Side-chain changes in a minibinder against a YopX domain protein

The starting design was a 73-residue minibinder that laid its first strand alongside a strand of its target, a YopX protein domain-containing protein from metagenomes.

Target sequence, possibly one domain of the protein: MRELKFRQPIFDKGKFLKWHYWGFIDRDLFVGVIAPIDKAHKESHQYTGLKDKNDTDDYESDILLIPDTLKDVILDDGSGPIEPANHLAEIVFKNGSFGVEIAESGDDFGKGFWSFERIEHETGLKPSDLENIGNSYENGDLLK

Starting design: QYEMQPFIVDPRGGKYVVKYESGREEIYYDSKKFLNKALEIVKEAKDVPQSYIPQMMPLVLQAMEKVEEKKRQ

Co-folded model of the target and the binder:
């Protein structure tokens, strides 16, 4: 059974301040939520039960580096395909499963939601083969 | 204004802790006083997914029971 742990975004004056991690964060040790009246915060984000290639816990809203290649795109100077292009994909929970949202189609991954089960089935890539590079609250500029 | 107030149920240590951002800790040994504080914290969190609260509460109570068992030893 995956650890029942979560994180809540903590804001100060409308700006992201930090994550607060809560739940069963170390075996039977339970850490509760924070309820700051003067700060806005959103729905807590759950631990997926999965780790990346560096043993980093993967949470909803984390950003994974997903290997792919660009489709045959001819650049303005006549070159292409140019090179492998990694997707920068946010982890989401959708249709009862965890996965990533692919923003732009490549050779291996079409635009849209890809569950981790589908990714493994179709490509052989496991969550532990992927790299966690940040999250949409601290690194939202990566998802442009 | 108030400090952030995470709470901890620590069966191994036989105690309940409210930990503040300043690093200050309040230790509770009375489970009823702690539970009242914990419920206040959860109620104010508003954005905790409601599907997790019913699943978490039995586990929190189970952890608290382990604390109380430790105290009787």
């Amino acid at each position: 059974m995956r650890e029942l742990k979560f994180r809540q975004p903590i804001f100060d004056k409308g700006k992201f301040l930090k994550w607060h991690y809560w739940g069963f964060i170390d075996r039977d040790l339970f850490v509760g939520v924070i309820a700051p009246i003067d700060k806005a915060h959103k729905e807590s984000h759950q631990y997926t039960g999965l780790k990346d290639k560096n043993d980093t816990d993967d949470y909803e809203s984390d950003i994974l580096l997903i290997p792919d290649t660009l489709k045959d795109v001819i650049l303005d100077d006549g070159s292409g395909p140019i090179e492998p292009a990694n997707h920068l994909a946010e982890i989401v929970f959708k249709n009862g499963s965890f996965g990533v949202e692919i923003a732009e189609s490549g050779d291996d991954f079409g635009k849209g939601f890809w569950s981790f089960e589908r990714i493994e089935h179709e490509t052989g890539l496991k969550p532990s083969d992927l790299e966690n590079i940040g999250n949409s609250y601290e690194n939202g500029d990566l998802l442009k | 204004q108030y400090e952030m107030q995470p709470f901890i149920v620590d069966p191994r240590g036989g105690k309940y802790v409210v930990k503040y951002e300043s690093g200050r800790e309040e230790i509770y040994y009375d489970s009823k006083k702690f539970l009242n504080k914990a419920l206040e914290i959860v109620k104010e969190a508003k954005d905790v997914p409601q599907s997790y609260i019913p699943q978490m509460m039995p586990l929190v109570l189970q952890a608290m029971e382990k604390v109380e068992e430790k105290k009787r030893q």

Structures and binding outcomes alike came from computed predictions of the interface, not from measurement. Binder Phe7 and Val9 made backbone hydrogen bonds with target Gly32 and Phe30, while the binder's second helix covered target Phe6, Trp22, Phe24 and Phe30. Each round changed the working design, meaning the best binder so far, and was judged against it. Changes were carried forward only where stated.

Round 1 combined p.Val9Leu in the first strand with p.Val60Ile in the second helix, where both valines touched target Phe30. The predicted loss was large, and no reliable pose emerged. The space around that ring may have been sensitive to side-chain shape.

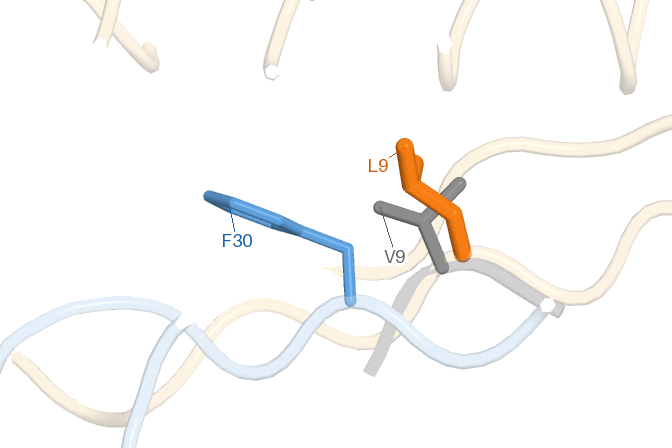
Binder p.Val9Leu beside target Phe30, with the old side chain gray, the new one orange and the target blue. The close-ups each come from a single predicted structure, whose polar contacts are dashed; the text follows the consensus of the predictions, so the two can differ.

Round 2 made p.Gln1Ser and p.Gln5Ile. The first glutamine grazed target Asp38, and the second target Val33 and Ile34. The predicted effect was positive, and both changes were kept. Ser1 had no steady partner and Ile5 made the same faint contacts, leaving the gain unexplained, although isoleucine generally suits strands.

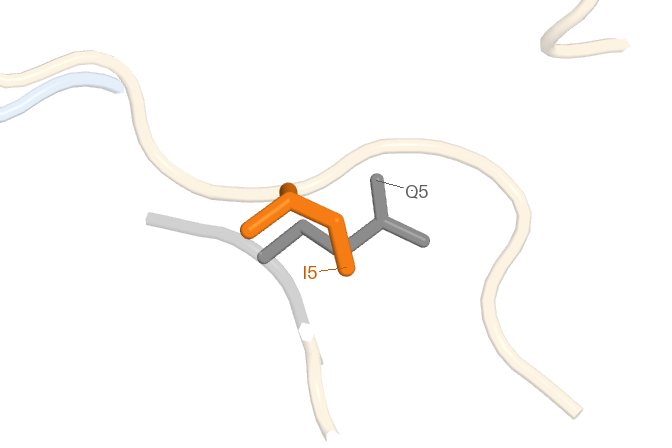
Binder p.Gln5Ile, with no target residue near enough to draw.

Round 3 put p.Pro11Ile and p.Arg12Lys in the loop after the strand. Pro11 rested on target Asp28, and Arg12 now formed salt bridges with target Asp26 and Asp28, near the like-charged target Arg27. The variant was predicted to bind more weakly. Ile11 added a backbone hydrogen bond to Asp28, but Lys12 kept neither salt bridge, which perhaps cost more.

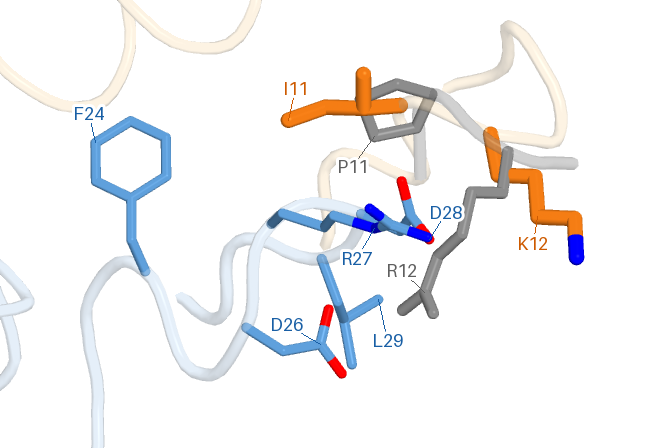
Binder p.Pro11Ile and p.Arg12Lys near target Asp26, Arg27 and Asp28.

Round 4 paired p.Asp10Leu with p.Gln55Phe, replacing residues that lay against target Leu29 and Trp22, respectively. A large predicted loss followed. Both replacements were more hydrophobic, but without a dependable pose the cause stayed unclear.

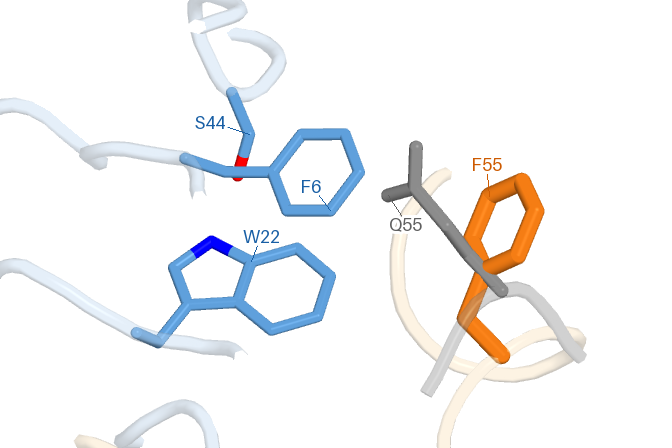
Binder p.Gln55Phe, overlaid on the earlier pose, near target Phe6, Trp22 and Ser44.

Round 5 tried p.Val9Ile and p.Leu59Trp. Val9 sat on target Phe30, and Leu59 among target Phe6, Phe24 and Phe30. The predicted effect was strongly negative, with no convincing placement. Tryptophan may have fitted this aromatic patch poorly, though the strand change could equally have been responsible.

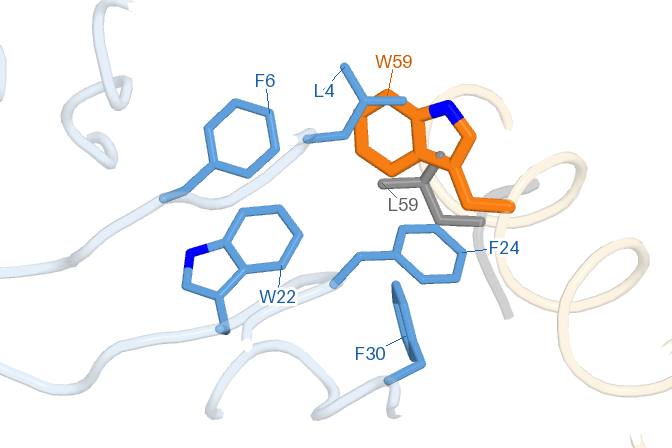
Binder p.Leu59Trp among target Phe6, Trp22, Phe24 and Phe30.

Round 6 introduced p.Tyr2Asn and p.Lys46Glu, both in loops. Tyr2 leaned on target Pro36, while Lys46 had no regular partner. Predicted binding weakened. Neither new residue held a contact, the pose shifted and binder Arg12 lost both salt bridges, suggesting an indirect effect.

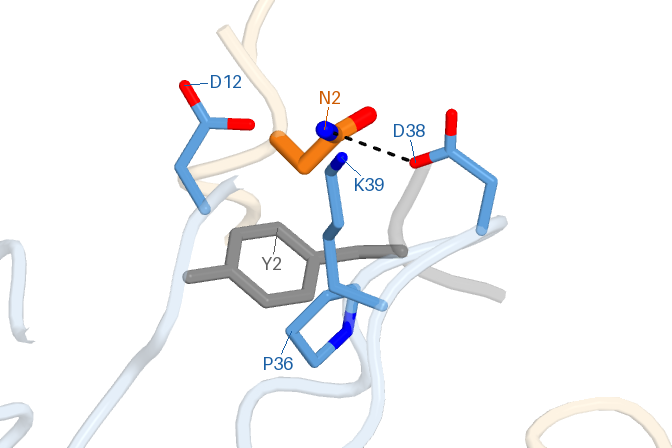
Binder p.Tyr2Asn near target Pro36 and Asp38, with the old binder overlaid on the new pose.

Round 7 joined p.Met4Ile, at a loop residue touching target Val33, to p.Asp10Ile, beside target Leu29. The variant was predicted to bind far more weakly and could not be placed reliably. A second loss with a hydrophobic residue at position 10 hinted that the aspartate mattered.

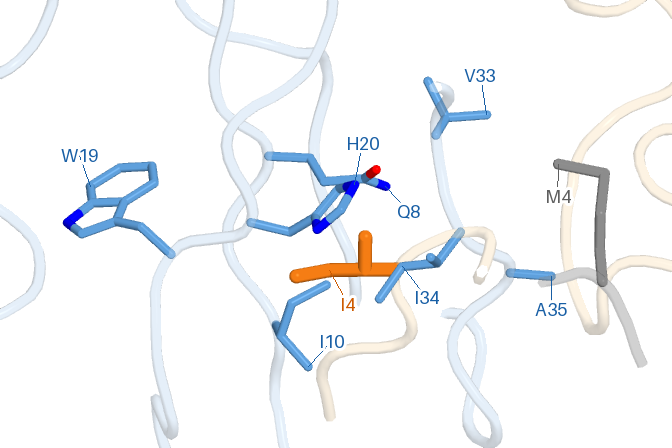
Binder p.Met4Ile, overlaid on the earlier pose, near target His20, Val33 and Ile34.

Round 8 brought p.Phe7Asp and p.Arg12Met. Phe7 paired through its backbone with target Gly32, and Arg12 bridged to target Asp26 and Asp28. The predicted loss was large and the pose uncertain. Aspartate is a poor strand former and methionine cannot make salt bridges, so either could have contributed.

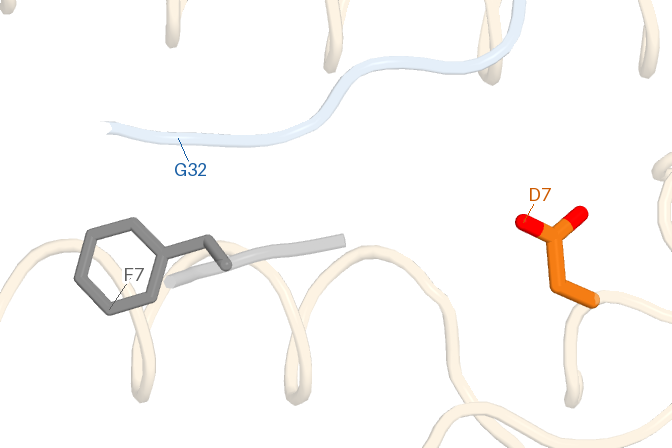
Binder p.Phe7Asp, overlaid on the earlier pose, beside target Gly32.

Round 9 applied p.Val9Arg and p.Leu59Ile to two residues sharing target Phe30, the leucine also reaching target Phe6 and Phe24. Predicted binding fell sharply, leaving no trustworthy pose. A charge beside the aromatic patch, or a beta-branched residue in the helix, was plausibly costly.

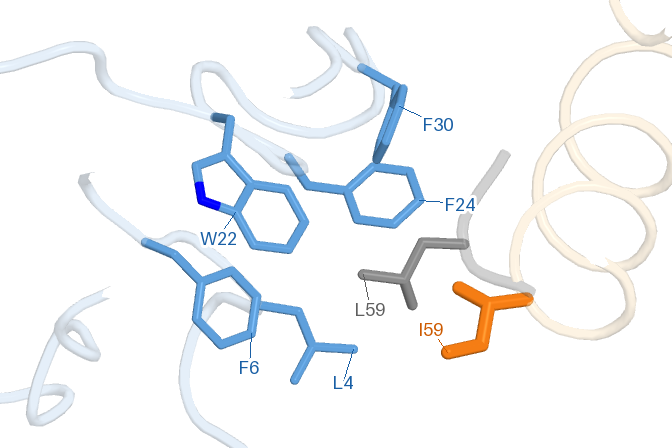
Binder p.Leu59Ile, overlaid on the earlier pose, among target Phe6, Phe24 and Phe30.

Round 10 combined p.Tyr2Phe, where tyrosine touched target Pro36, with p.Phe7Asp, opposite target Gly32. The predicted effect was strongly negative, without a credible pose. Since the first change removed only a hydroxyl, suspicion fell on the strand aspartate.

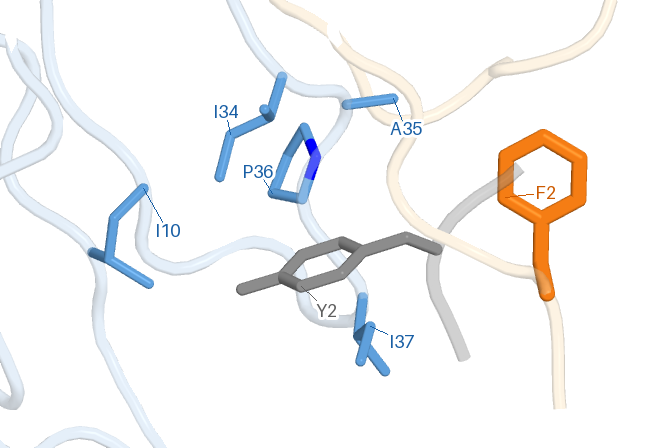
Binder p.Tyr2Phe near target Ala35, Pro36 and Ile37.

Round 11 made p.Arg12Tyr and p.Val60Met, replacing the arginine that bridged to target Asp26 and Asp28 and a valine against target Phe30. Predicted to bind more tightly, this became the working design. Tyr12 lay against target Arg27 and Asp28 and hydrogen-bonded to the latter's backbone, Met60 stayed on Phe30, and binder Lys66 gained a salt bridge to Asp28. Relief of repulsion from Arg27 may have helped, together with the new contacts, but neither change was tested alone.

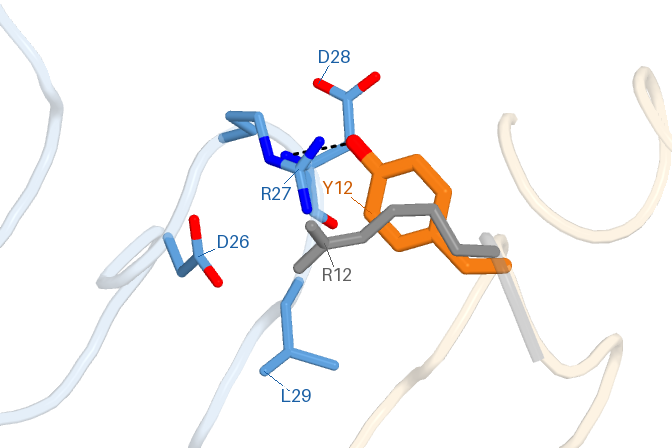
Binder p.Arg12Tyr beside target Asp26, Arg27, Asp28 and Leu29.

Round 12 tried p.Tyr2Asn with p.Pro6Phe. Tyr2 by now only brushed target Ala35 and Pro36, and Pro6 skimmed target Gly32 and Val33. There was a predicted gain, and both changes were retained. Asn2 remained peripheral, while binder Phe6 settled against Val33. Since p.Tyr2Asn had earlier accompanied a loss, replacing the strand's proline seemed the likelier cause.

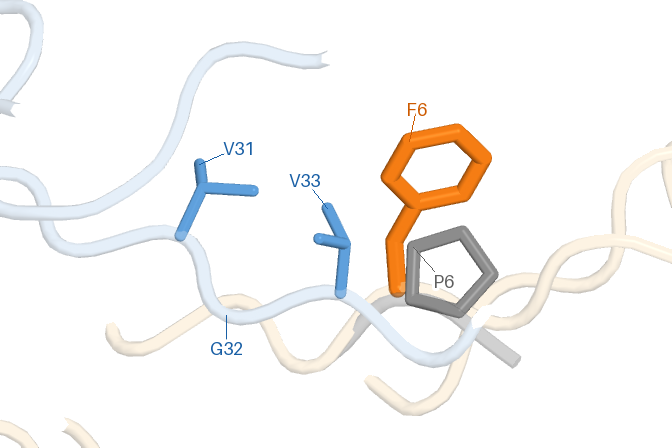
Binder p.Pro6Phe beside target Val31, Gly32 and Val33.

Round 13 introduced p.Ile8Arg and p.Lys66Arg. Ile8 lightly touched target Leu29, Phe30 and Val31, and Lys66 bridged to target Asp28. Predicted binding was about the same, so the working design stood. Arg8 remained marginal, and Arg66 preserved the bridge while reaching target Phe24, which probably explained the tolerance.

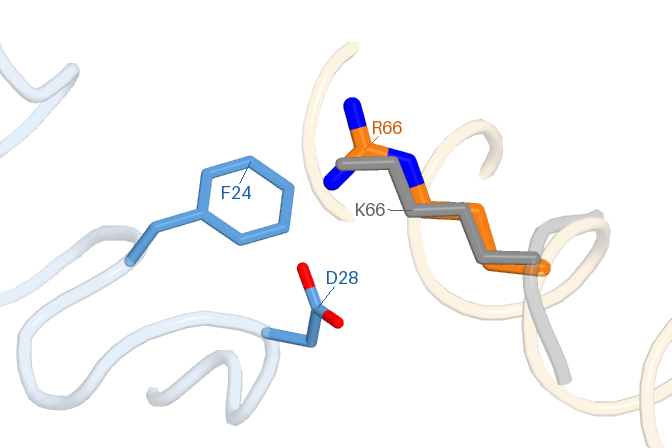
Binder p.Lys66Arg near target Phe24 and Asp28.

Round 14 paired p.Ile5Ser with p.Tyr12Gln. Ile5 now shared a backbone hydrogen bond with target Ile34, and Tyr12 engaged target Arg27 and Asp28. The predicted effect was negative. Ser5 bonded to target Ala35 instead, Gln12 held no lasting contact, and binder Met4 left target His20, Ala35 and Pro36. Both ends of the strand appeared to have loosened.

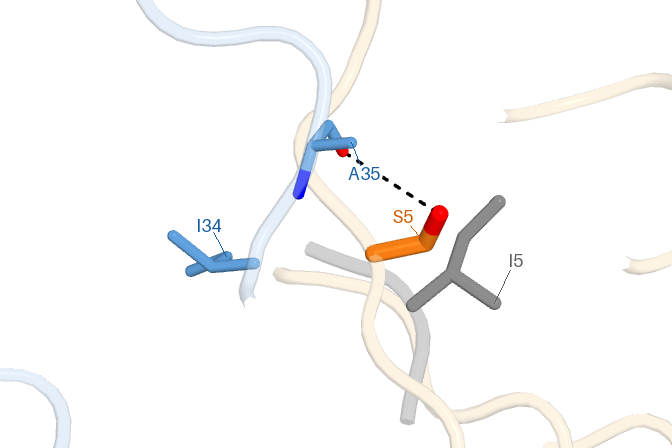
Binder p.Ile5Ser beside target Ile34 and Ala35.

Round 15 made p.Ser1Ile at the unengaged terminus and p.Val9Trp against target Phe30. The predicted loss was large. Ile1 reached target Ile34 and Pro36, and Trp9 kept valine's contacts, but binder Gln55 and Leu59 came off target Trp22. The bulky ring may have kept the helix from seating.

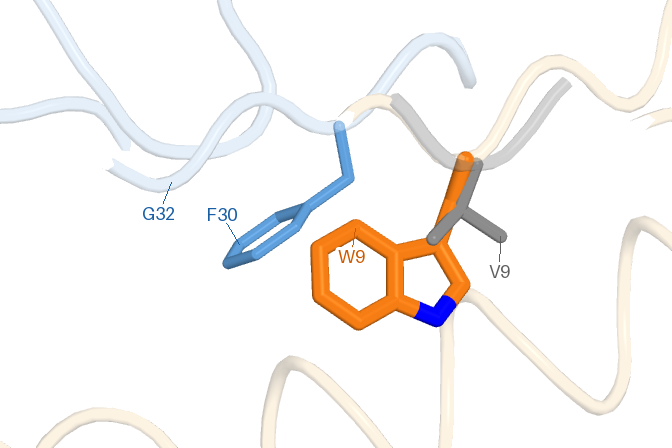
Binder p.Val9Trp near target Phe30 and Gly32.

Round 16 brought p.Phe7Trp and p.Lys46Leu. Phe7 lay over target Gly32 and Ile34, and Lys46 now touched target Ile37. Much weaker binding was predicted. Both new residues found partners, including target Phe24 for Trp7 and Trp22 for Leu46, but the binder moved and lost its backbone bonds to Gly32 and Ile34. New packing apparently could not replace strand pairing.

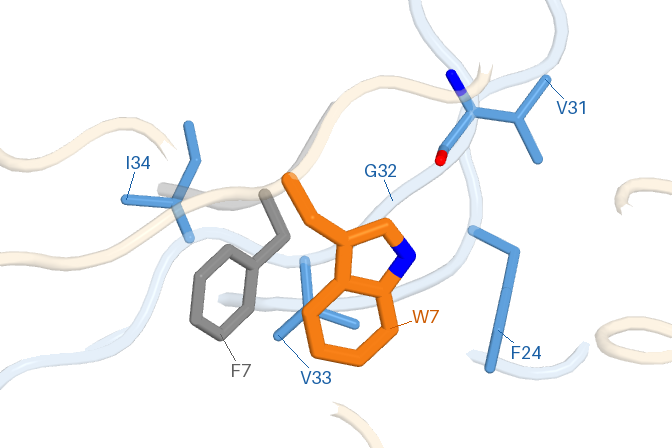
Binder p.Phe7Trp near target Phe24, Val31, Gly32 and Val33.

Round 17 tested p.Asp47Ile and p.Gln50Phe in a loop. Asp47 grazed target Ile37 and His41, while Gln50 had no stable contact. The predicted effect was roughly neutral, and neither change was kept. Ile47 rested on Ile37 and Phe50 found no partner, suggesting that hydrophobic bulk offered little here.

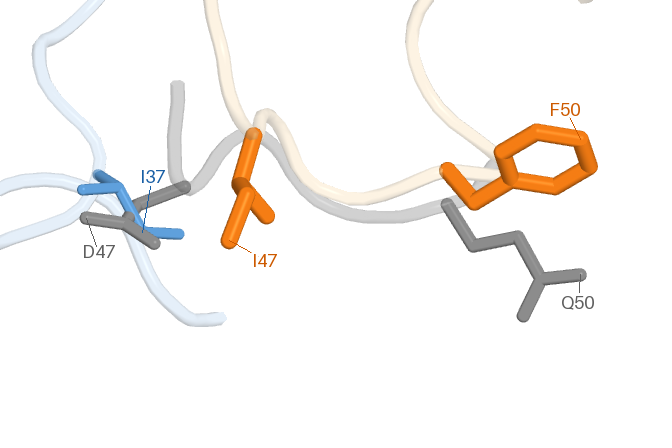
Binder p.Asp47Ile and p.Gln50Phe with target Ile37.

Round 18 applied p.Phe7Asn and p.Val9Lys to the residues paired with target Gly32 and Phe30. A large predicted loss resulted. The pose shifted, Asn7 merely brushed target Leu29, and Lys9 had no consistent partner. Polar side chains seemed unable to support the pairing on this nonpolar surface.

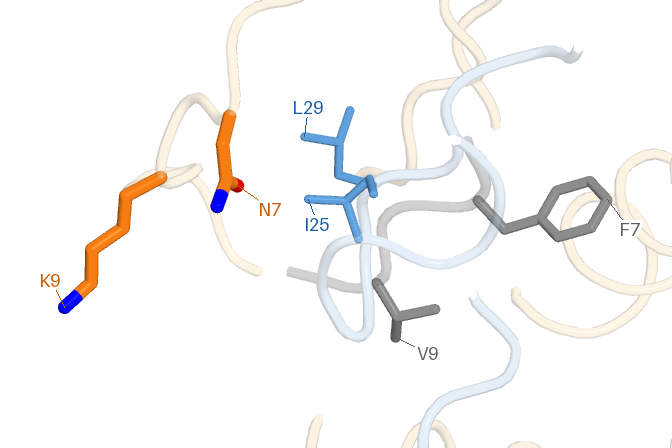
Binder p.Phe7Asn and p.Val9Lys near target Ile25 and Leu29, with the old binder overlaid on the new pose.

Round 19 combined p.Phe7Asn with p.Gln55Arg, where phenylalanine covered target Gly32 and Ile34 and glutamine touched target Trp22. The variant was predicted to bind far more weakly, with no reliable placement. This fitted a preference for phenylalanine at position 7, although arginine may have contributed.

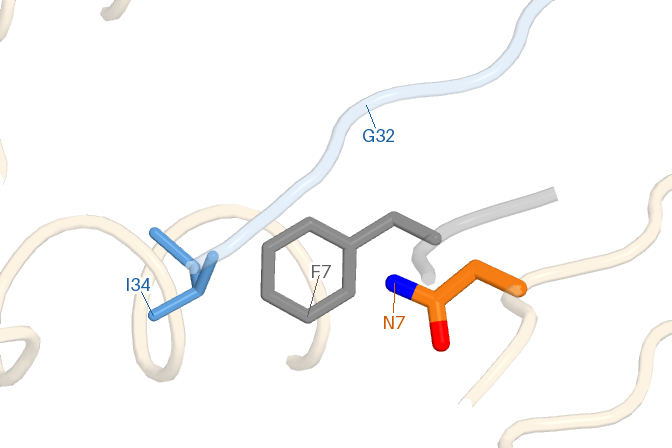
Binder p.Phe7Asn, overlaid on the earlier pose, near target Gly32 and Ile34.

The best design overall came from round 12 and was predicted to bind far more tightly than the start, with a confidently modelled interface. It carried p.Gln1Ser, p.Tyr2Asn, p.Gln5Ile, p.Pro6Phe, p.Arg12Tyr and p.Val60Met.

Final design: SNEMIFFIVDPYGGKYVVKYESGREEIYYDSKKFLNKALEIVKEAKDVPQSYIPQMMPLMLQAMEKVEEKKRQ

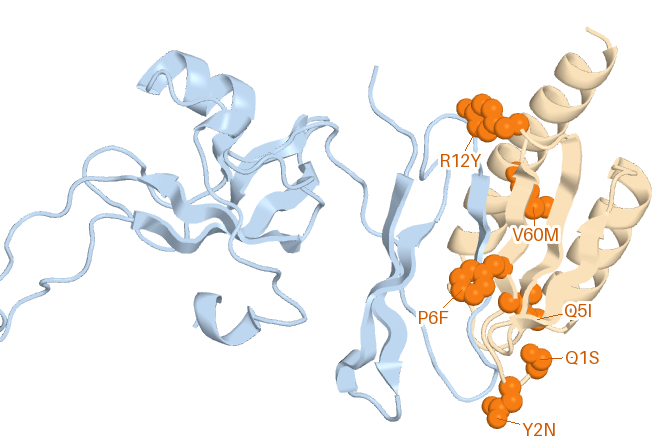
The final complex, with the target pale blue, the binder pale orange and side chains differing from the start as orange spheres.

Because changes came in pairs, preferences at single positions remained inferences. The predictions favored a hydrophobic binder strand, with Ile5, Phe7 and Val9 pairing with target Ile34, Gly32 and Phe30, and binder Phe6 covering target Val33. In the binder's helix they favored flexible nonpolar Met56, Leu59 and Met60 over the target's aromatic patch, with Gln55 beside target Trp22. At the target's Arg27 to Leu29 loop, they favored binder Asp10, Tyr12 and a positive side chain at position 66. They argued against larger or charged residues at position 9, polar residues or tryptophan at 7, hydrophobic residues at 10, and reshaping 55 or 59.